# Reading a nanobody's interface with an HPr protein

Our starting design is a nanobody that sits against a helical, methionine-rich patch on its target, a bacterial HPr family phosphocarrier protein.

Target: MAEPTVGPGGGGGSAEVAERDVEVVNAEGMHARPSHLFVVTANRFGCEVELGLGDRKVNGKSIMMIMTLAAECGSRLRIRAKGPGASEAVESLVKLVSSGFKA

Starting nanobody: QVQLQESGGGLVQAGGSLRLSCAASGNISGIVAMGWYRQAPGKERELVAGITPSGRTGYADSVKGRFTISRDNAKNTVYLQMNSLKPEDTAVYYCAVDKWDSRRSGGVLQYWGQGTQVTVSS

Computed backbone of the complex, before any changes:
Amino acid sequence: MAEPTVGPGGGGGSAEVAERDVEVVNAEGMHARPSHLFVVTANRFGCEVELGLGDRKVNGKSIMMIMTLAAECGSRLRIRAKGPGASEAVESLVKLVSSGFKA
Amino acid sequence: QVQLQESGGGLVQAGGSLRLSCAASGNISGIVAMGWYRQAPGKERELVAGITPSGRTGYADSVKGRFTISRDNAKNTVYLQMNSLKPEDTAVYYCAVDKWDSRRSGGVLQYWGQGTQVTVSS
């Protein structure tokens, strides 16, 4: 069962879509602080953000859902955004993850 | 508005156990995750455990293996079973929920309870 990633009003109108994969490179993985930084960055953008690990998908703006991914160092995350600023959102989030959350 | 009512805190000796409860009420539609934070004196609030509606869980490394989060969807209640407690677990424990932000597609807002004190004596 997939976790809810899009709210009731999601998908309205034509929208920019962007998606990139990125590897988690920090030794601790996506524990509480990296998850917080991810959400802070994602919240700068009005687009929907989805974070994937294998078959699992979570809302990229929910810190508790992100924590349940339990993404470890070496995990390959999929970051997908839809809506205004989606390409910039994905670029910013990929930069954050690939830097080891050194924003 | 979501109202969160925590209970179950108290004083316990090291090695002991406590079970925290948090009941969500009010405008509870759209809750996508529930969980617990804690804040020790002089420290930043940290996320301890989270659970999704499907029952997937996540834990901070400091509590993994000792704490178990669970939920009763019929009562909109989340629990935190804390075993093998240590003095460093002393903190105010806050229930939290992540909920869809009805004003934006894909947006999430977080709501907090008032907290319950857990004190672990050595």

Numbering runs sequentially along each chain, without an antibody scheme. The nanobody's V32, A33, L47 and T52 cover target I63, M64, M65, M67 and T68. In CDR3, D98 hydrogen-bonds to target S62 and the backbone of target I63 and M64. Every structure and outcome here is a computed prediction, never a measurement.

## 1. W100F and G106L

Problem: W100 lies against target G7 and P8, while the backbone of G106 hydrogen-bonds to target N59. Can you tell whether W100F with G106L improves or worsens predicted binding?

Solution: The pair worsens it, so we keep the starting design. F100 only grazes target N59, and L106 trades the hydrogen bond for contact with target E48. CDR3 may need glycine's flexibility, though either mutation could be responsible.

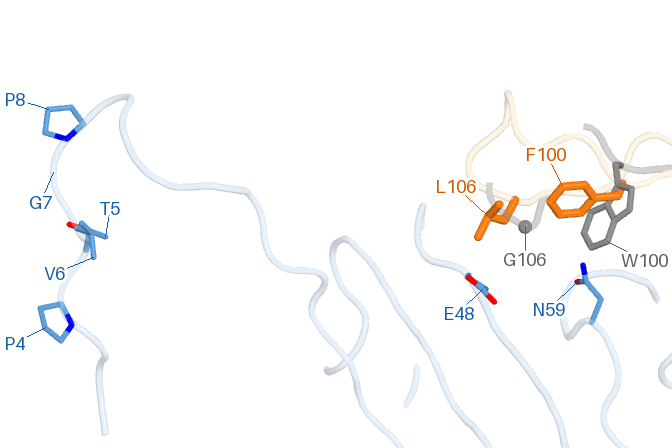
G106L and W100F near target P8, E48 and N59, with old side chains gray, new ones orange and target residues blue. Only one of the repeated predictions is pictured each time, with dashes for its possible hydrogen bonds; the description keeps to bonds found in a majority of the models.

## 2. T52N and A96P

Problem: T52 hydrogen-bonds to target E3 and touches target T68; A96 brushes target M64. How would T52N with A96P change the interaction?

Solution: They are predicted to weaken it greatly, and both are dropped. No reliable pose emerges. Proline removes a backbone hydrogen-bond donor and might distort the base of CDR3.

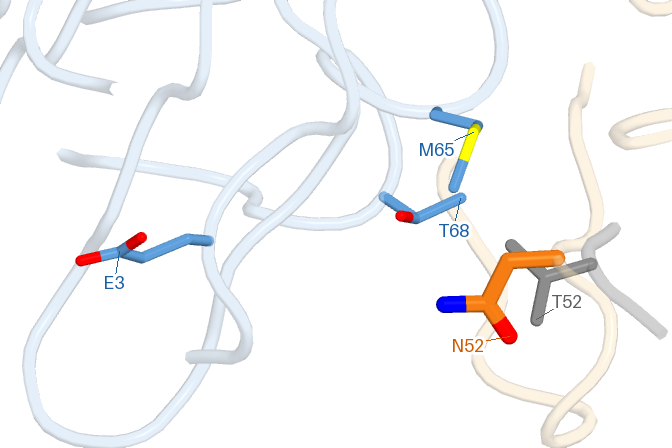
T52N beside target E3, M65 and T68.

## 3. S29F and V32I

Problem: In CDR1, S29 has no lasting contact, while V32 rests on target P4 and M65. Is predicted binding gained or reduced with S29F and V32I?

Solution: Gained, by a wide margin, making this candidate the current lead. F29 reaches target P8, and I32 adds target N59 to valine's contacts, although G106 loses its hydrogen bond. Together, the larger side chains probably bury more nonpolar surface.

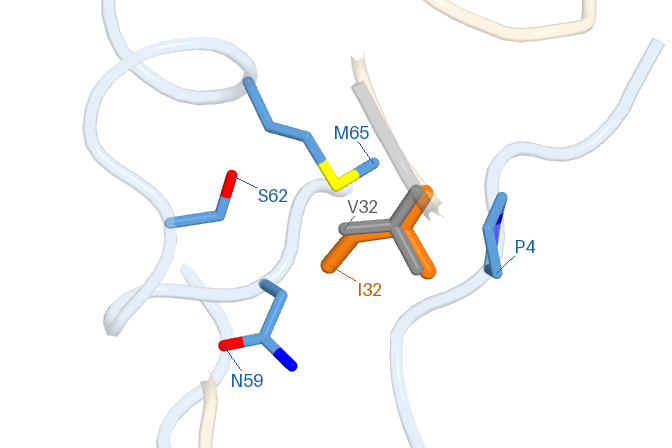
V32I among target P4, N59, S62 and M65.

## 4. G58S and G106L

Problem: G58 skims target M67 and T68, and G106 skims target E48, N59 and K61. In predicted binding, is G58S with G106L an improvement or a regression over the current lead?

Solution: A large regression, so the lead stands. The candidate cannot be placed with confidence. Either glycine may occupy a spot with little room for a side chain.

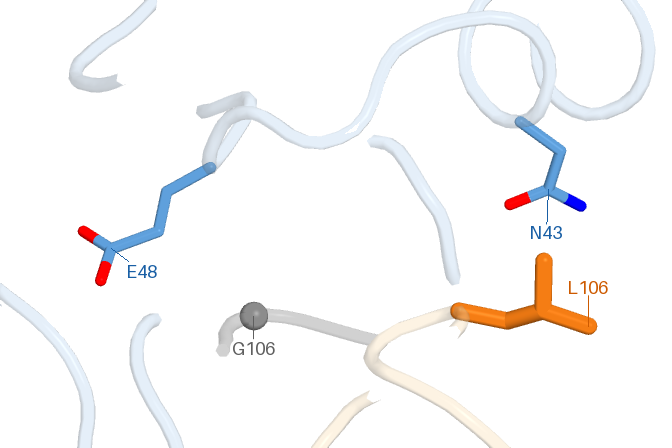
G106L laid onto the earlier design's pose, near target N43 and E48.

## 5. G35N, T57D, G58D and D98R

Problem: G35 lightly touches target M64, T57 target T68, and G58 target M67 and T68. D98 hydrogen-bonds to target S62, I63 and M64. Do G35N, T57D, G58D and D98R improve or worsen predicted binding?

Solution: They worsen it sharply, and none is kept. There is no dependable pose to inspect. Arginine cannot accept hydrogen bonds as aspartate does, which makes D98R a plausible suspect among the four.

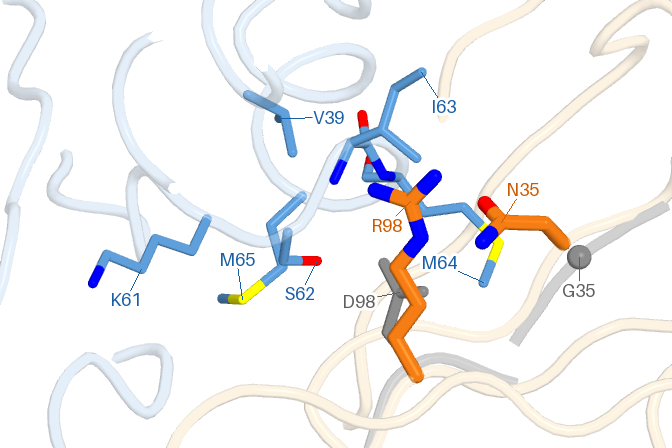
D98R and G35N laid onto the earlier design's pose, near target S62, I63 and M64.

## 6. T52S and R56Y

Problem: T52 hydrogen-bonds to target E3 and meets target M65 and T68. The nanobody's R56 lies against the target's own R56. What would T52S with R56Y do to the interaction?

Solution: They are predicted to strengthen it, giving us a new lead. S52 keeps target E3 and M65, Y56 contacts target M1 and R56, and G106 regains its bond to target N59, while I32 loses target M65. Relief of repulsion between the arginines is a likely contributor.

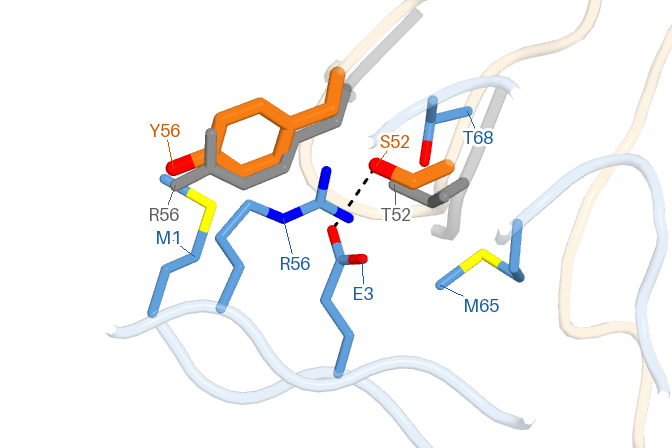
T52S and R56Y with target M1, E3, R56 and M65.

## 7. D98G and S105R

Problem: D98 holds target S62 through M64, while S105 hydrogen-bonds to target E48 and the backbone of target G11. Is modelled binding gained or reduced with D98G and S105R?

Solution: Greatly reduced, so the lead stays. The nanobody sits differently, with G98 merely brushing target M64 and T68, and R105 target E72. Losing both sets of hydrogen bonds probably unmoors CDR3.

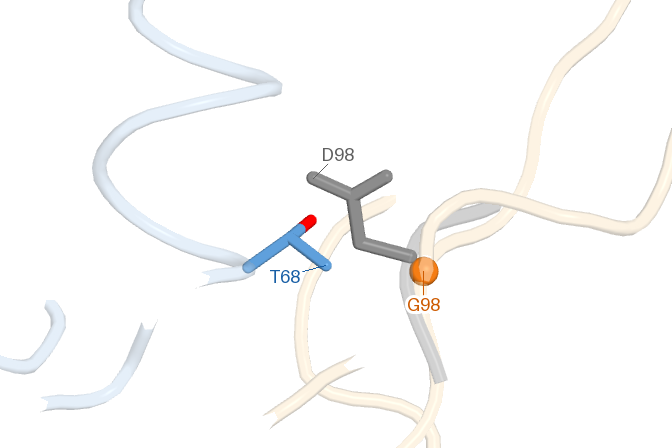
D98G near target T68, with the old binder laid onto the new pose.

## 8. G35A and P53L

Problem: G35 scarcely reaches target M64, and P53 rests on target M65. Is the G35A, P53L candidate a predicted improvement or a regression?

Solution: Neither; it performs about on par and is not adopted. A35 and Q110 now meet target M64, but L47 loses it. L53 only grazes target E3, while I32 picks up target M65. Gains and losses may cancel.

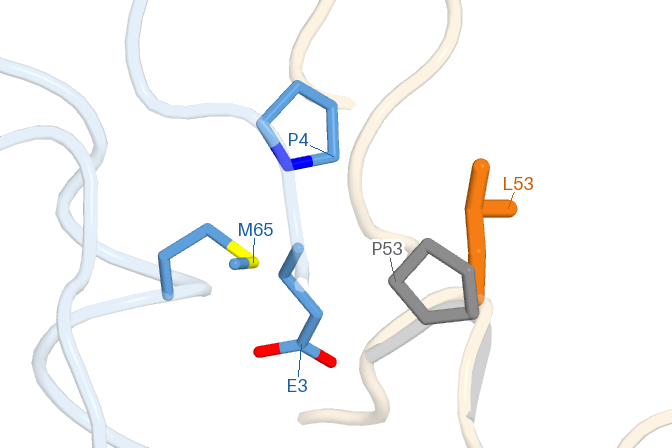
P53L near target E3, P4 and M65.

## 9. S54G and Y56N

Problem: S54 hydrogen-bonds to target E3 and touches target M1; Y56 lies against target M1 and R56. Can you say whether S54G with Y56N improves or worsens predicted binding?

Solution: Neither; it looks neutral, and the lead is unchanged. G54 gives up the bonds to target E3, while N56 forms one to target R56. An uncharged partner for that arginine may suffice, aromatic or otherwise.

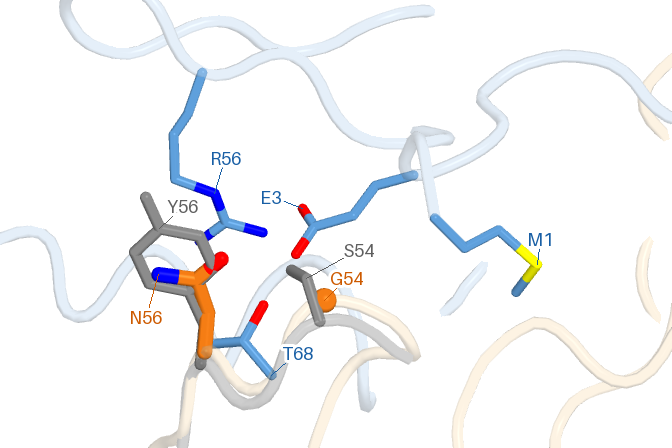
Y56N and S54G beside target M1, E3 and R56.

## 10. S102D and S105L

Problem: S102 has no stable partner, whereas S105 hydrogen-bonds to target G11 and E48. How would S102D with S105L change the modelled interaction?

Solution: They likely wouldn't change it, and neither is carried forward. D102 skims target P8, which F29 loses, and L105 settles against target G10 and C47. Nonpolar contact may compensate for serine's hydrogen bonds.

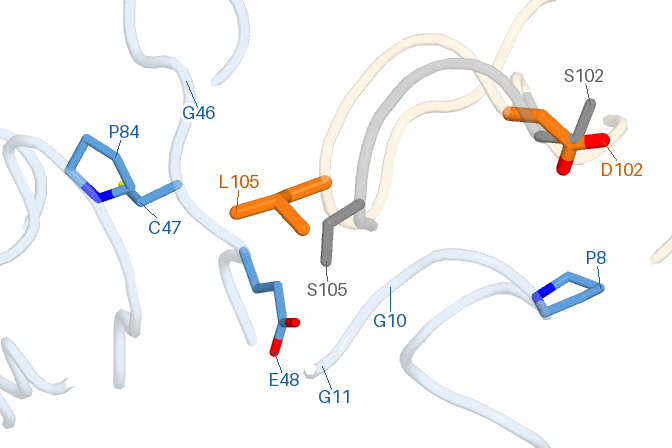
S105L and S102D near target P8, G10, C47 and E48.

## 11. I32Q and G55L

Problem: I32 contacts target P4, and G55 touches nothing consistently. Is predicted binding gained or reduced with I32Q and G55L?

Solution: Neither; it is essentially unchanged, and the lead remains. Q32 meets target M65, and L55 brushes target E3. The nanobody's D61 gains a hydrogen bond to target H31, while S105 loses packing against target E48. Glutamine's methylene groups may stand in for isoleucine.

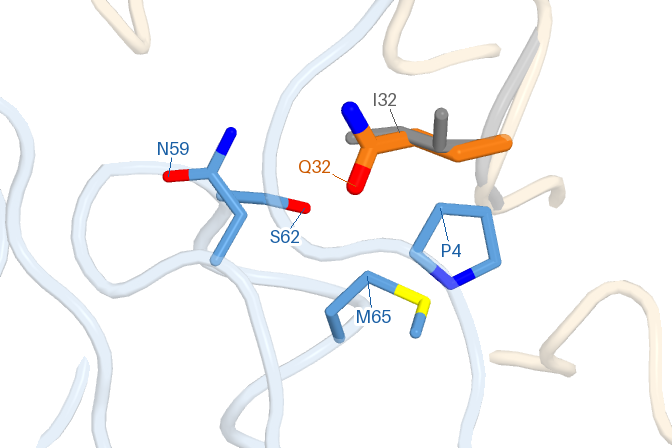
I32Q among target P4, N59, S62 and M65.

## 12. F29I, A33S, W100Y and G106W

Problem: F29 touches target P8, A33 target M64 and M65, and W100 target P4 and V6 through P8. G106 bonds to target N59. Are F29I, A33S, W100Y and G106W together an improvement or a regression?

Solution: A large predicted regression, and all are discarded. S33 keeps alanine's contacts, and W106 retains the bond while adding target E48, V49 and E50. However, I29 and Y100 disengage, and S52 and S54 lose their bonds to target E3. Accommodating tryptophan at 106 may displace the other loops.

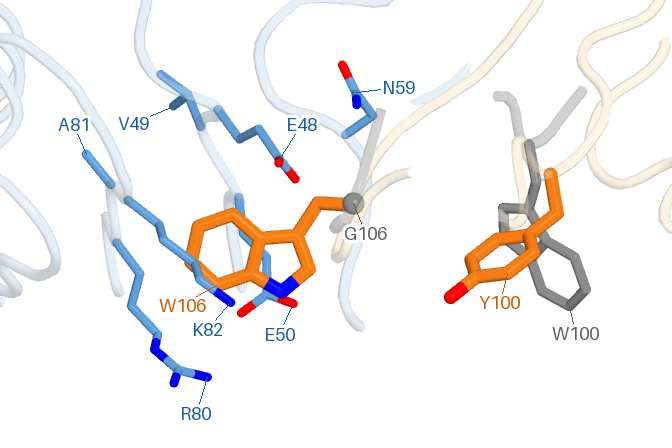
G106W and W100Y near target E48, V49, E50 and N59, with the old binder laid onto the new pose.

## 13. G50R and P53N

Problem: G50 just reaches target M64 and T68, and P53 sits on target M65. Does G50R with P53N improve or worsen predicted binding?

Solution: It worsens it severely, leaving the lead in place. No trustworthy pose results. Since an earlier candidate tolerates losing P53, crowding by arginine at 50 seems the likelier cause.

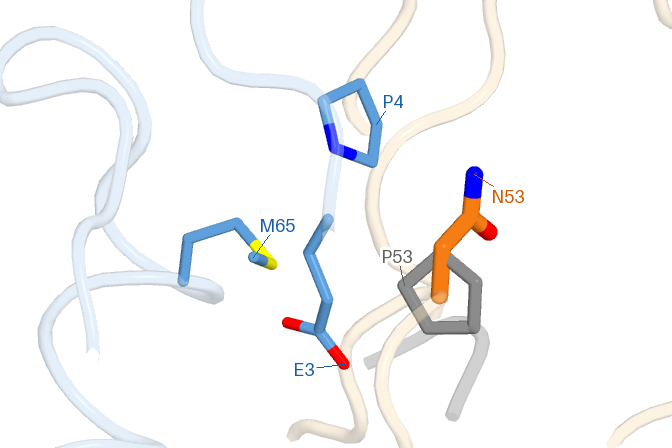
P53N laid onto the earlier design's pose, near target E3, P4 and M65.

## 14. I32M and G55D

Problem: Again I32 lies against target P4, and G55 lacks a steady partner. How would I32M with G55D alter the interaction?

Solution: They are expected to leave it much the same, so we retain the lead. M32 contacts target M65, and D55 remains unengaged. One nonpolar contact apparently replaces another.

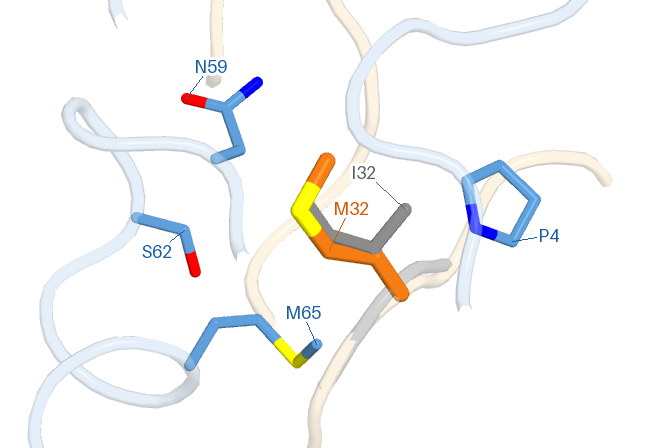
I32M among target P4, N59, S62 and M65.

## 15. S52T, Y59R, W100Q and G107R

Problem: S52 bonds to target E3 and touches target M65, Y59 grazes target M67, W100 covers target P4 and V6 through P8, and G107 has no regular contact. Is predicted binding gained or reduced with S52T, Y59R, W100Q and G107R?

Solution: Gained, and all four enter the current lead. T52 meets target M65 and T68, while R59, Q100 and R107 make little or no contact. I32 now engages target N59, S62 and M65, whereas bonds to target E3 and packing on target P8 disappear. A closer fit around the helix may outweigh those N-terminal contacts, though no single mutation can take credit.

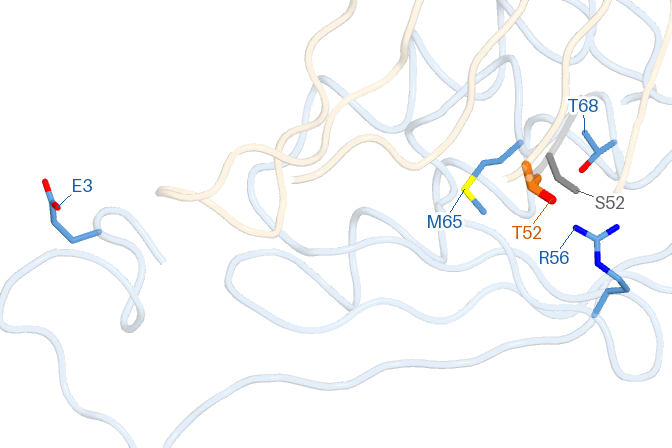
S52T beside target E3, R56, M65 and T68.

## 16. I32P and R59F

Problem: I32 nestles against target N59, S62 and M65, while R59 skims target M67. In predicted binding, is I32P with R59F an improvement or a regression?

Solution: A steep regression, so the lead holds. P32 has no steady contact, while F59 skims target M67 as before. Proline probably both removes packing and constrains CDR1.

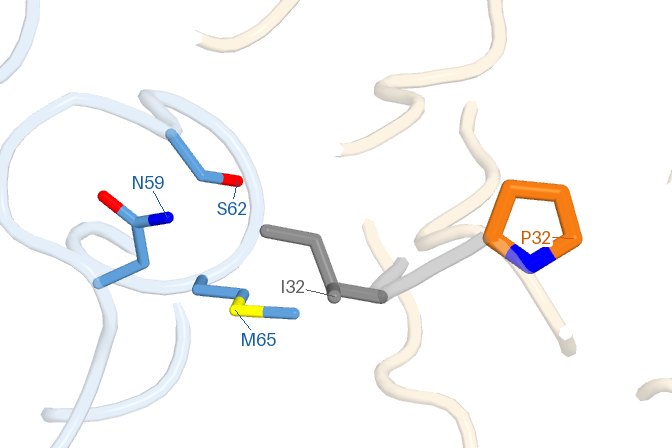
I32P near target N59, S62 and M65.

## 17. I51F and G58S

Problem: I51 brushes target T68, and G58 brushes target M67 and T68. Can you tell whether I51F with G58S improves or worsens predicted binding?

Solution: The pair worsens it greatly and is dropped. S58 presses on target M67 and T68, and Y56 gains target T68. But F51 disengages, L47 loses target I63, and T52 loses target T68. Added bulk may wedge established contacts apart.

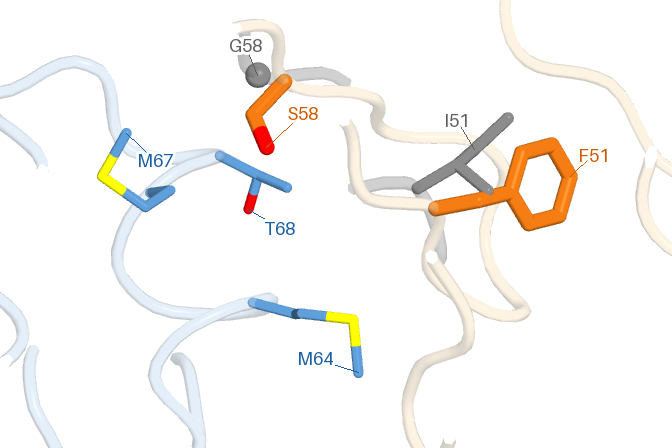
G58S and I51F beside target M64, M67 and T68.

## What this target wants

The best design is candidate 15, predicted to bind far better than the start. It carries S29F, V32I, R56Y, Y59R, W100Q and G107R, with position 52 back to threonine.

Final nanobody: QVQLQESGGGLVQAGGSLRLSCAASGNIFGIIAMGWYRQAPGKERELVAGITPSGYTGRADSVKGRFTISRDNAKNTVYLQMNSLKPEDTAVYYCAVDKQDSRRSGRVLQYWGQGTQVTVSS

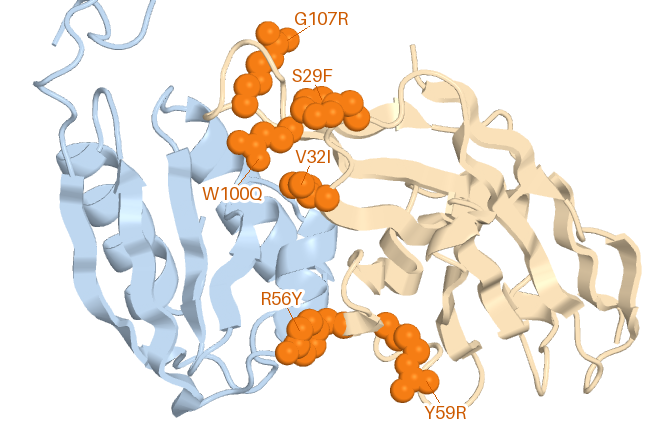
The final complex, with the target pale blue, the binder pale orange and side chains that differ from the start as orange spheres.

The predictions favor covering the target's helical patch, I63, M64, M65, M67 and T68, with compact, largely nonpolar side chains: the nanobody's I32, A33, L47 and T52. Beside them, they favor aspartate at 98, accepting hydrogen bonds from target S62 and the nearby backbone, and an uncharged residue at 56 facing target R56. At the rim, S105 bonds to target E48, G106 makes a backbone bond to target K61, and V108 rests on target K61 and S62. Contacts with the target's N-terminal stretch appear negotiable.

The predictions argue against replacing the nanobody's D98, putting proline at 32 or 96, or enlarging G50, G58 or G106. Each warning is an inference from combined mutations, but together they favor leaving the loops room to settle against the helix.